Client: How does a binder grip a helix whose surface mixes greasy, water-shy side chains with charged and polar ones? The target is a putative Ntn-hydrolase superfamily protein from Alphaproteobacteria, possibly just one domain of it.

Its sequence is: MSSITRIAPPTHPRTDFAYETECKEVLAPQLSGLLEAAESAGWDRRKAAYTIMFLAAKELSDKKEGSS

The starting minibinder, 89 residues long, is: SPLMRLLERIYRLLMRGDATRREVRRAVRAVRRALRRAARNPGRVSSETIALLKIAYILLRQLREDAGLADEFEEAMEEMAALLKALEQ

This is the structural model for those sequences.
């Protein structure tokens, strides 16, 4: 994970409606690749997706509550 | 946080793969309660909390389906979807 260096930087400001679309387009291939890699390693793809969703929620929550 | 504990409970049920109807009902009631609480004071709900509630709803939909209960709790699920849509306005 520490070697994900192919993620293109945003070209729209965070207040632009196009920012969300660009973010999805940039990140989606990386997520698909991660899920493919997990599946190839023997993980159930659906459970891997559940885990990614939970880990993302935890990252979001930890940033907000990381000091307490 | 209570919301994160709820999310973790739903996640663990999904990973077990054998959630009972009672466990699913309990999760439905908990997510609905959290959404109703948020909807009572929508201007005070952070964007982070809205995102977590959205994730909880998505995981709950999957939990219902995985448990073979996709036709159960339809009224509650419709209410939750409407509350989420209102919070995202």
């Amino acid at each position: 994970m520490s070697s994900i260096t192919r993620i293109a930087p945003p070209t729209h400001p965070r207040t632009d409606f196009a920012y969300e679309t660009e973010c999805k387009e940039v990140l989606a291939p990386q997520l698909s690749g991660l899920l493919e890699a997990a599946e190839s390693a023997g993980w159930d793809r659906r459970k891997a997706a559940y885990t990614i969703m939970f880990l993302a929620a935890k990252e979001l929550s930890d940033k907000k509550e990381g000091s307490s | 946080s209570p919301l994160m504990r709820l999310l973790e409970r739903i996640y663990r049920l999904l990973m077990r793969g054998d959630a009972t109807r009672r466990e699913v009902r309990r999760a439905v009631r908990a997510v609905r309660r959290a959404l109703r609480r948020a909807a009572r004071n929508p201007g005070r709900v952070s964007s982070e909390t809205i995102a977590l509630l959205k994730i909880a709803y998505i995981l709950l939909r999957q939990l219902r389906e995985d448990a073979g209960l996709a036709d159960e709790f339809e009224e509650a699920m419709e209410e939750m979807a409407a509350l989420l849509k209102a919070l995202e306005q």

Consultant: Every structure and binding effect we discuss is a computed prediction rather than a measurement. The binder meets the target with two helices. On helix 1, Met4, Glu8, Tyr11, Leu14 and Met15 cover a stretch of the target from Lys47 to Ser61. Helix 3 lies along the target's Tyr50, Met53, Ala57 and Leu60, and the binder's Asp66 forms a salt bridge with target Arg46 and a hydrogen bond with target Tyr50.

Client: The first trial is L59R, on helix 3, where the leucine rests against target Met53. What happens?

Consultant: Predicted affinity falls sharply, and no reliable bound arrangement emerges. Burying a charge against methionine is probably too costly. The starting design remains the running best.

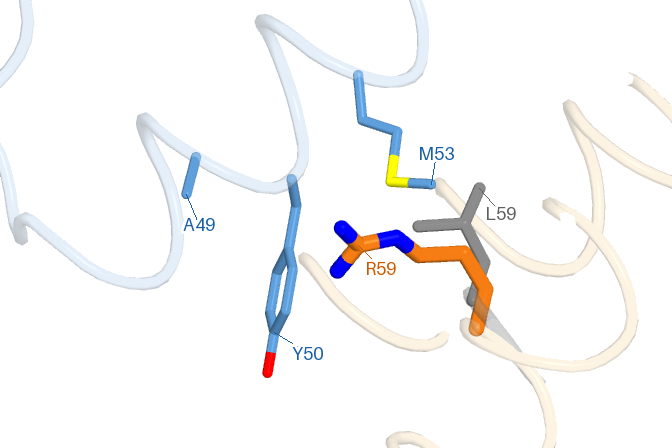
L59R beside target Ala49, Tyr50 and Met53, with the old side chain gray, the new one orange and target residues blue. Here and below, any dashes link polar atoms that lie close in one sampled model; some don't hold up in repeat predictions, and the text doesn't count them.

Client: What about Q62L? That helix 3 glutamine hydrogen-bonds to target Arg46 and leans on target Tyr50.

Consultant: It is predicted to improve binding and becomes the running best. Leucine gives up the hydrogen bond but keeps the Tyr50 contact. Elsewhere, binder Met4 gains target Phe54, and binder Glu48 hydrogen-bonds to the backbone of target Ser61. A nonpolar neighbor likely suits the tyrosine ring better than an amide does.

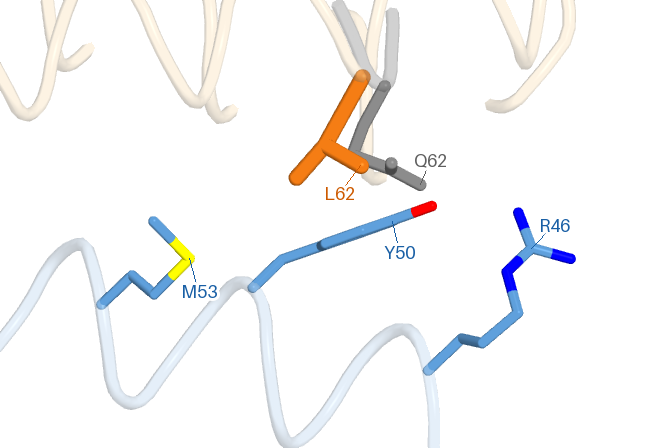
Q62L with target Arg46, Tyr50 and Met53.

Client: On helix 1, Leu7 only grazes target Phe54 and Ala57. How does L7W fare?

Consultant: It is expected to be a much weaker binder. The complex cannot be modelled with confidence, so the cause is uncertain, but tryptophan may be too bulky for the space between the helices.

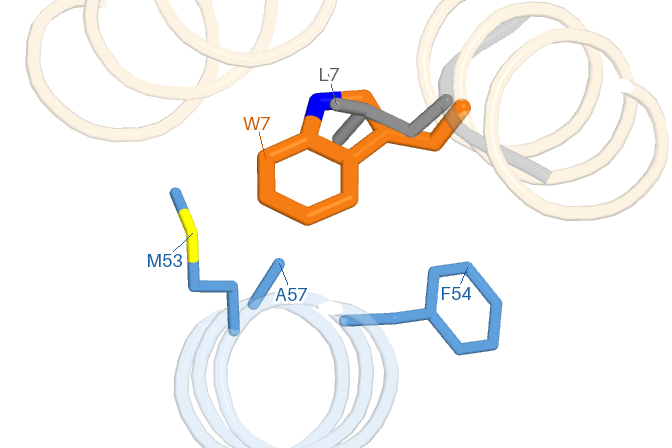
L7W, overlaid on the earlier design's pose, with target Met53, Phe54 and Ala57.

Client: And L14M, where the helix 1 leucine sits against target Tyr50?

Consultant: Predicted affinity falls. Methionine still reaches Tyr50, but binder Glu48 loses its hydrogen bond to target Ser61. Perhaps the flexible chain supports the ring less firmly than branched leucine does.

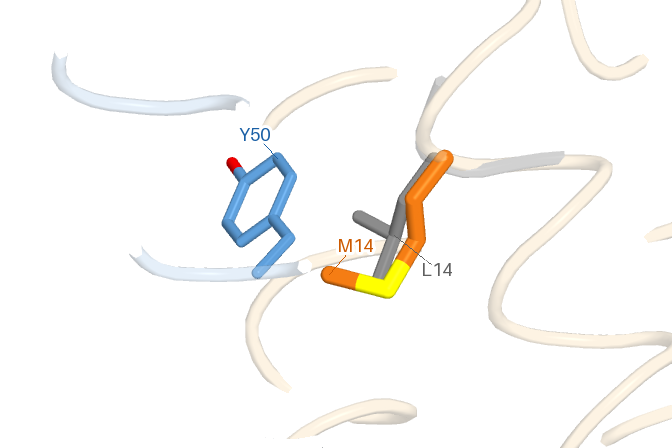
L14M next to target Tyr50.

Client: L7N puts a polar group where leucine brushes target Phe54 and Ala57. What follows?

Consultant: The mutation is predicted to impair binding. Asparagine keeps only a faint contact with Phe54. Together with the tryptophan result, this suggests that a medium-sized nonpolar residue fits here, possibly because it supports the binder's own fold.

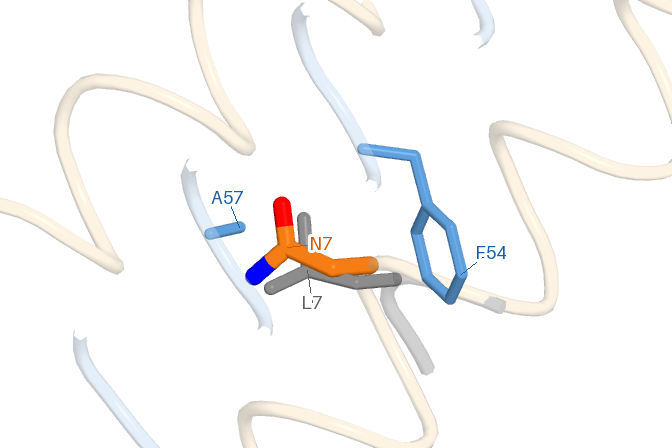
L7N with target Phe54 and Ala57.

Client: Met15, on helix 1, touches target Lys47 and Tyr50 and has a backbone hydrogen bond to that lysine. What does M15Y do?

Consultant: It is predicted to diminish binding. Tyrosine preserves both interactions with Lys47 but loses Tyr50. A rigid ring probably cannot bend to meet both neighbors as methionine can.

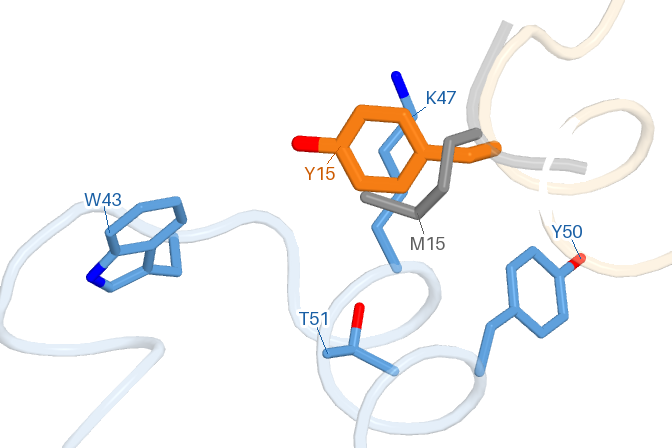
M15Y among target Trp43, Lys47, Tyr50 and Thr51.

Client: I58G and L62V come together on helix 3. The isoleucine contacts target Met53, and the leucine target Tyr50.

Consultant: Predicted affinity falls steeply, with no dependable model of the complex. Both mutations remove nonpolar surface, and both glycine and valine favor helices less than leucine does. Either mutation could be responsible, and this trial cannot separate them.

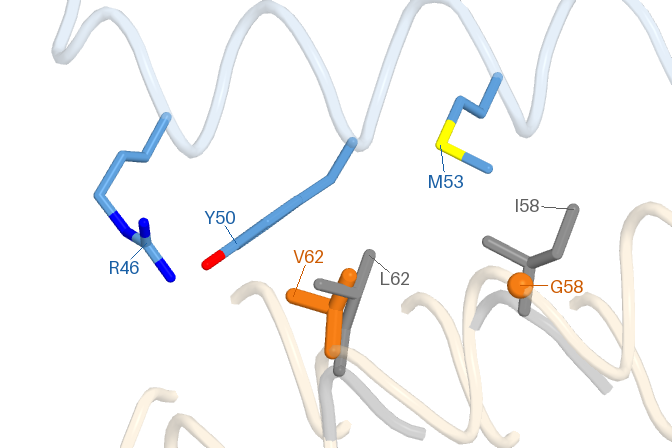
I58G and L62V with target Arg46, Tyr50 and Met53.

Client: What of M4D with Y11W, on helix 1? Met4 touches target Phe54, Ala57, Lys58 and Ser61. Tyr11 lies against target Tyr50, Thr51 and Phe54, hydrogen-bonding to the threonine.

Consultant: This variant is expected to be a weaker binder. Tryptophan retains the tyrosine's contacts, including the hydrogen bond. Aspartate trades all of methionine's packing for a hydrogen bond to Ser61, and binder Glu48 lets go of target Leu60 and Ser61. The lost packing is a plausible cause, although neither mutation is tested alone.

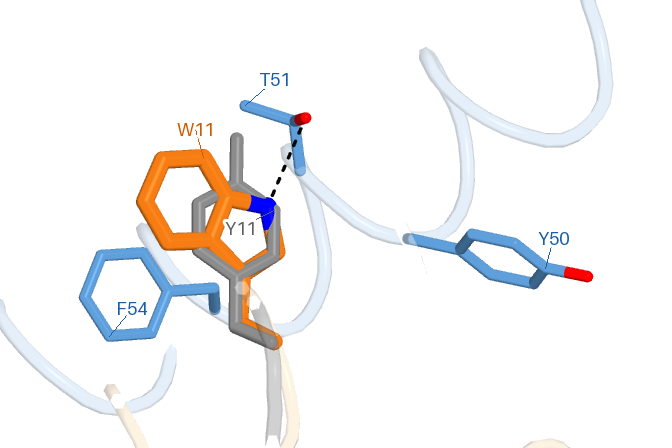
Y11W with target Tyr50, Thr51 and Phe54.

Client: Y11K replaces that same tyrosine, with its contacts to target Tyr50, Thr51 and Phe54. What is the prediction?

Consultant: It is predicted to impair binding severely, and the binder finds no convincing placement. Lysine can donate hydrogen bonds, but it brings a charge and lacks the broad ring that probably fits between the target's two aromatic residues.

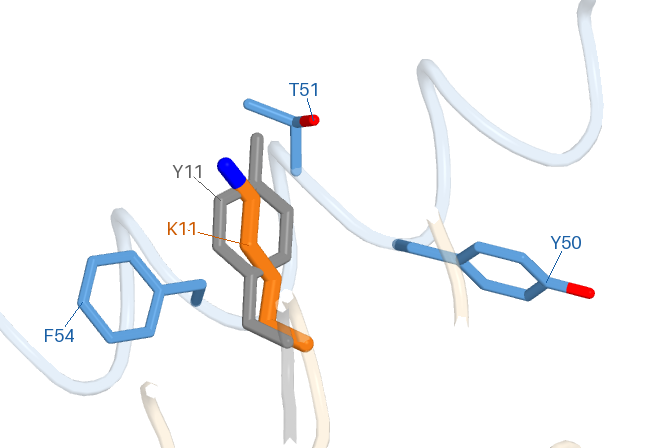
Y11K with target Tyr50, Thr51 and Phe54.

Client: Next come S47R and L59M, on helix 3. The serine has no lasting target contact, while the leucine meets target Met53.

Consultant: Predicted affinity rises, and both join Q62L in the running best. The arginine has no steady partner on the target either. Binder Met59 keeps the Met53 contact, and binder Ile55 now shares it, though binder Glu48 loses target Leu60 and Ser61. A flexible, uncharged chain at 59 may improve the local fit, but the credit belongs to the pair.

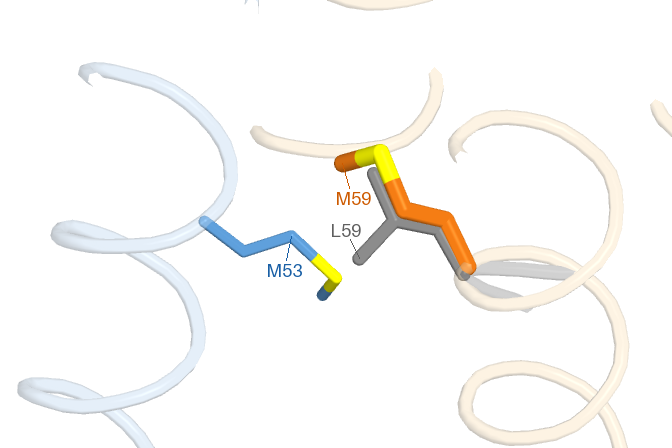
L59M against target Met53.

Client: Leu52, also on helix 3, covers target Ala57 and Leu60. How about L52W?

Consultant: That is predicted to diminish binding greatly. Yet tryptophan keeps both contacts, adds target Ser61 and hydrogen-bonds to the backbone of Ala57, so the contacts don't explain the result. Accommodating so large a ring might strain the interface.

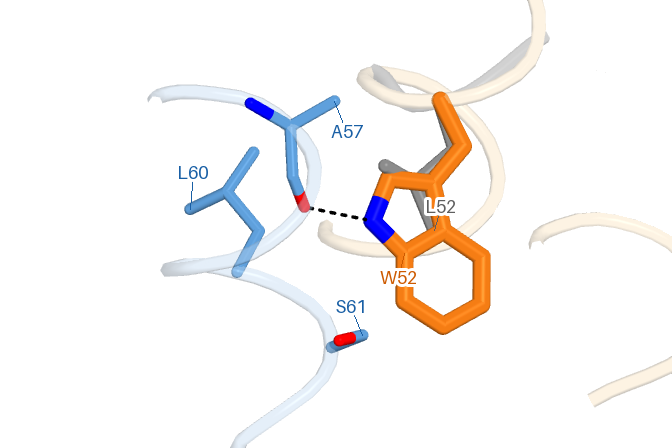
L52W with target Ala57, Leu60 and Ser61.

Client: And L62F, where the leucine leans on target Tyr50?

Consultant: Predicted affinity is about the same, so leucine stays. Phenylalanine reaches target Met53 as well as Tyr50, while binder Met15 loses its own Tyr50 contact. The gain and loss may offset each other.

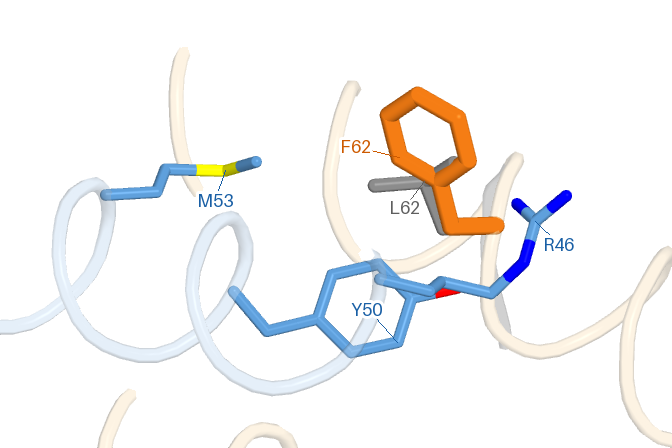
L62F with target Arg46, Tyr50 and Met53.

Client: S46P lies in a binder loop, where the serine just skims target Lys64. What does it do?

Consultant: Expected binding hardly changes, and the mutation is not kept. Proline makes no persistent target contact, so there was probably little to lose at this edge of the site.

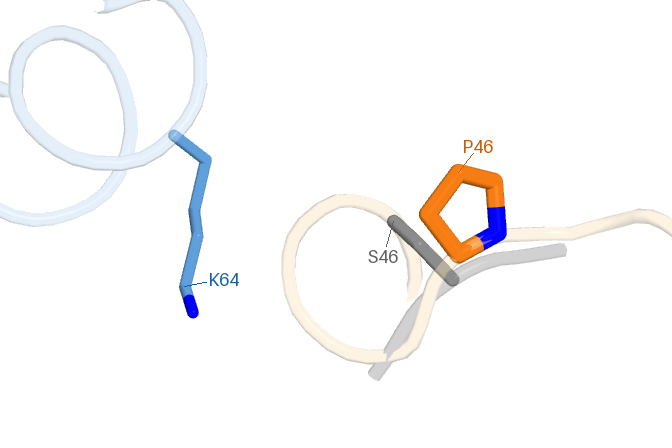
S46P near target Lys64.

Client: What about M15S, at the methionine that spans target Lys47 and Tyr50?

Consultant: Predicted affinity falls a long way. Serine scarcely reaches either residue, and the backbone hydrogen bond to Lys47 disappears, as does the bond from binder Asp66 to Tyr50. Binder Leu14 gains a backbone hydrogen bond to Tyr50, and binder Glu65 a salt bridge to target Arg46, but these apparently cannot replace methionine's long nonpolar reach.

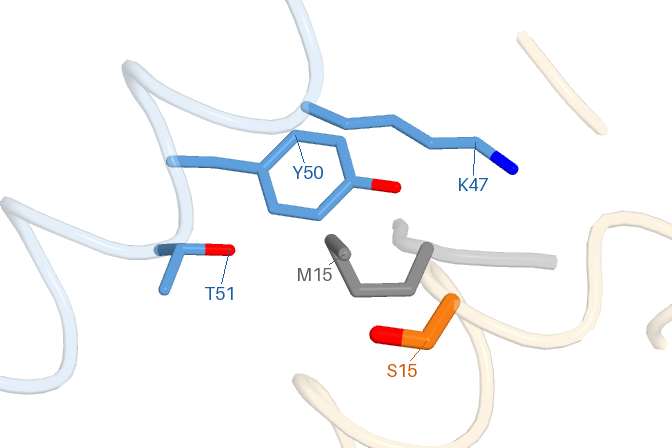
M15S with target Lys47, Tyr50 and Thr51.

Client: Suppose S46T is paired with L62K. The loop serine lightly touches target Lys64, and the leucine rests on target Tyr50.

Consultant: Together they are predicted to impair binding. Threonine has no stable target contact, while lysine still lies along Tyr50. Its positive charge may sit poorly near target Arg46, though the threonine's share is unknown.

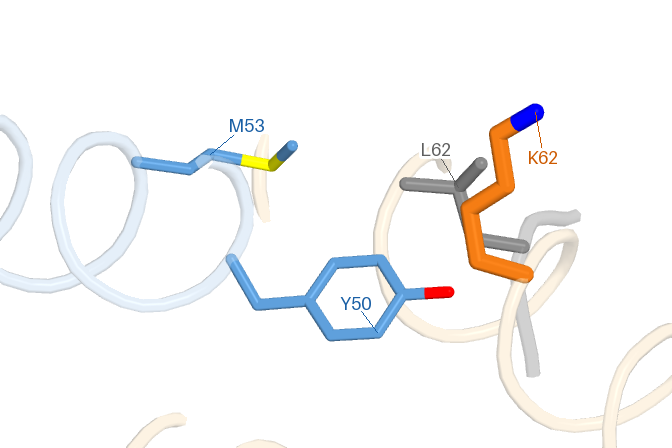
L62K with target Tyr50 and Met53.

Client: In the running best, Glu48 on helix 3 lies against target Lys64. How does E48T compare?

Consultant: It is predicted to boost binding and is carried into the running best. Threonine contacts target Leu60 instead. Its short, uncharged side chain has a methyl group, which likely suits that leucine better than a carboxylate does.

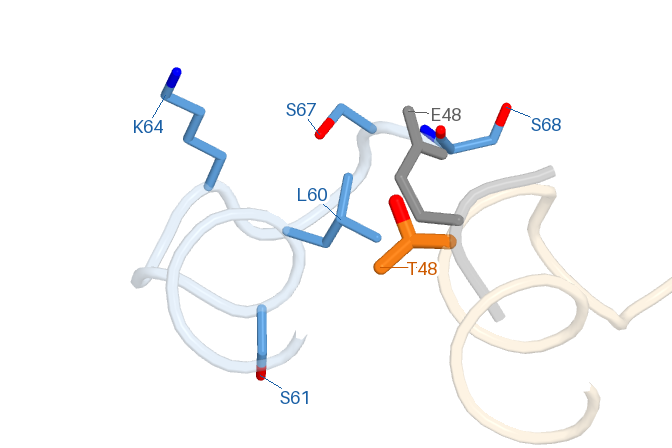
E48T with target Leu60, Ser61, Lys64, Ser67 and Ser68.

Client: Now L62F comes with D71G. The leucine touches target Tyr50, and the aspartate, in a binder loop, has no regular target partner.

Consultant: Predicted binding is essentially level, so neither is adopted. Phenylalanine holds the Tyr50 contact, glycine stays unengaged, and binder Glu65 gains a salt bridge to target Arg46. Position 62 again seems to tolerate a nonpolar ring without clear benefit.

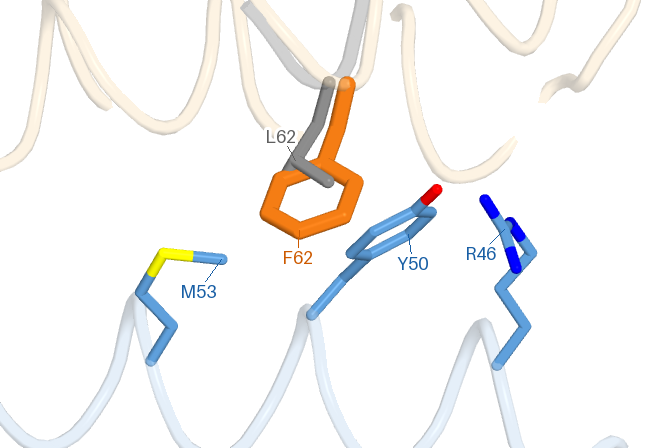
L62F beside target Arg46, Tyr50 and Met53.

Client: What happens with L14K, at the helix 1 leucine that flanks target Tyr50?

Consultant: The result is expected to be a weaker binder. Lysine still touches Tyr50, but binder Asp66 loses its hydrogen bond to that residue. New contacts do appear: binder Leu7 with target Phe54, binder Ile58 with target Met53, and a backbone hydrogen bond from binder Met59 to Tyr50. Since uncharged methionine also falls short here, leucine's shape probably matters as well as its neutrality.

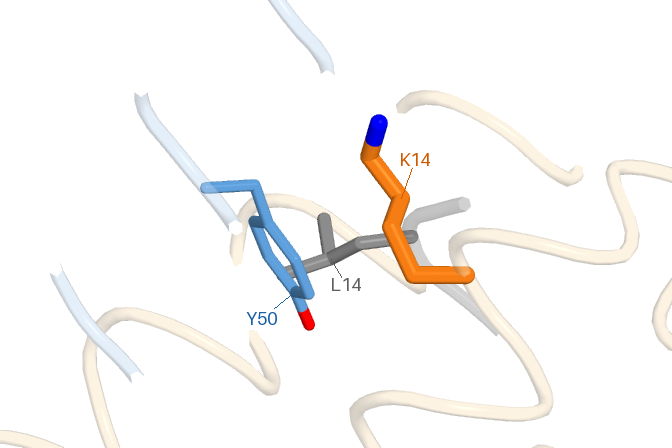
L14K next to target Tyr50.

Client: Ala51, on helix 3, makes only glancing contact with target Leu60. What does A51L bring?

Consultant: Predicted affinity falls. The larger side chain still only grazes Leu60, so it adds bulk with no evident gain in packing. The contacts leave the decline itself unexplained.

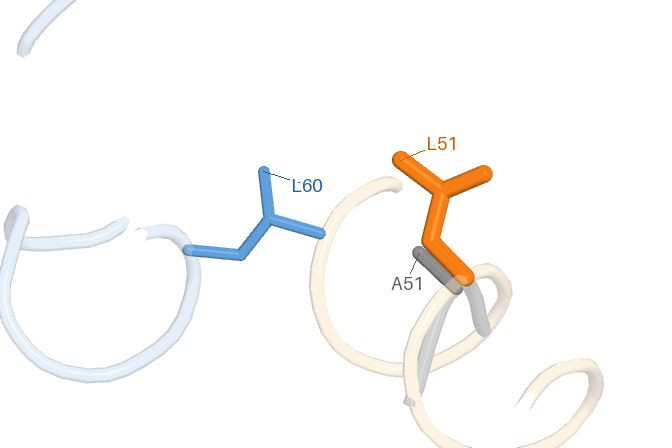
A51L near target Leu60.

Client: Which design comes out best overall?

Consultant: The one carrying Q62L, S47R, L59M and E48T. It is expected to be a far stronger binder than the start, and its interface is modelled with confidence.

Its sequence is: SPLMRLLERIYRLLMRGDATRREVRRAVRAVRRALRRAARNPGRVSRTTIALLKIAYIMLRLLREDAGLADEFEEAMEEMAALLKALEQ

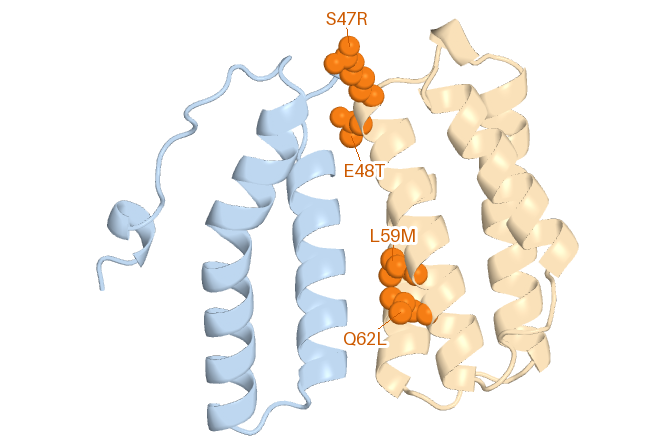
The whole final complex, with the target pale blue, the binder pale orange and the side chains that differ from the start as orange spheres.

Client: So what does this target want from a binder?

Consultant: The predictions favor a closely fitted, mostly nonpolar surface along the target's Tyr50, Met53, Phe54, Ala57 and Leu60. On binder helix 1, that means methionine at 4 to spread across several target residues, and at 11 an aromatic ring that can hydrogen-bond to target Thr51. Leucine is preferred at 14, beside target Tyr50, and flexible methionine at 15, to span target Lys47 and Tyr50. Leucine is also favored at 7, despite its slight contact.

On binder helix 3, they favor threonine at 48 against target Leu60, leucine at 52 over target Ala57, and nonpolar chains at 55 and 59 around target Met53. Leucine or phenylalanine serves at 62, against target Tyr50. Binder Asp66 supplies polar links to target Arg46 and Tyr50, although no trial varies it or binder Ile55.

The predictions disfavor positive charges in the binder's nonpolar face, at 11, 14, 59 and probably 62. They also disfavor extra bulk at 7, 51 and 52, and small polar residues at 7 and 15. Shape and chemical match appear to matter more than added contacts: Q62L gives up its hydrogen bond to target Arg46 and predicted affinity rises, whereas L52W gains a hydrogen bond and predicted affinity falls sharply.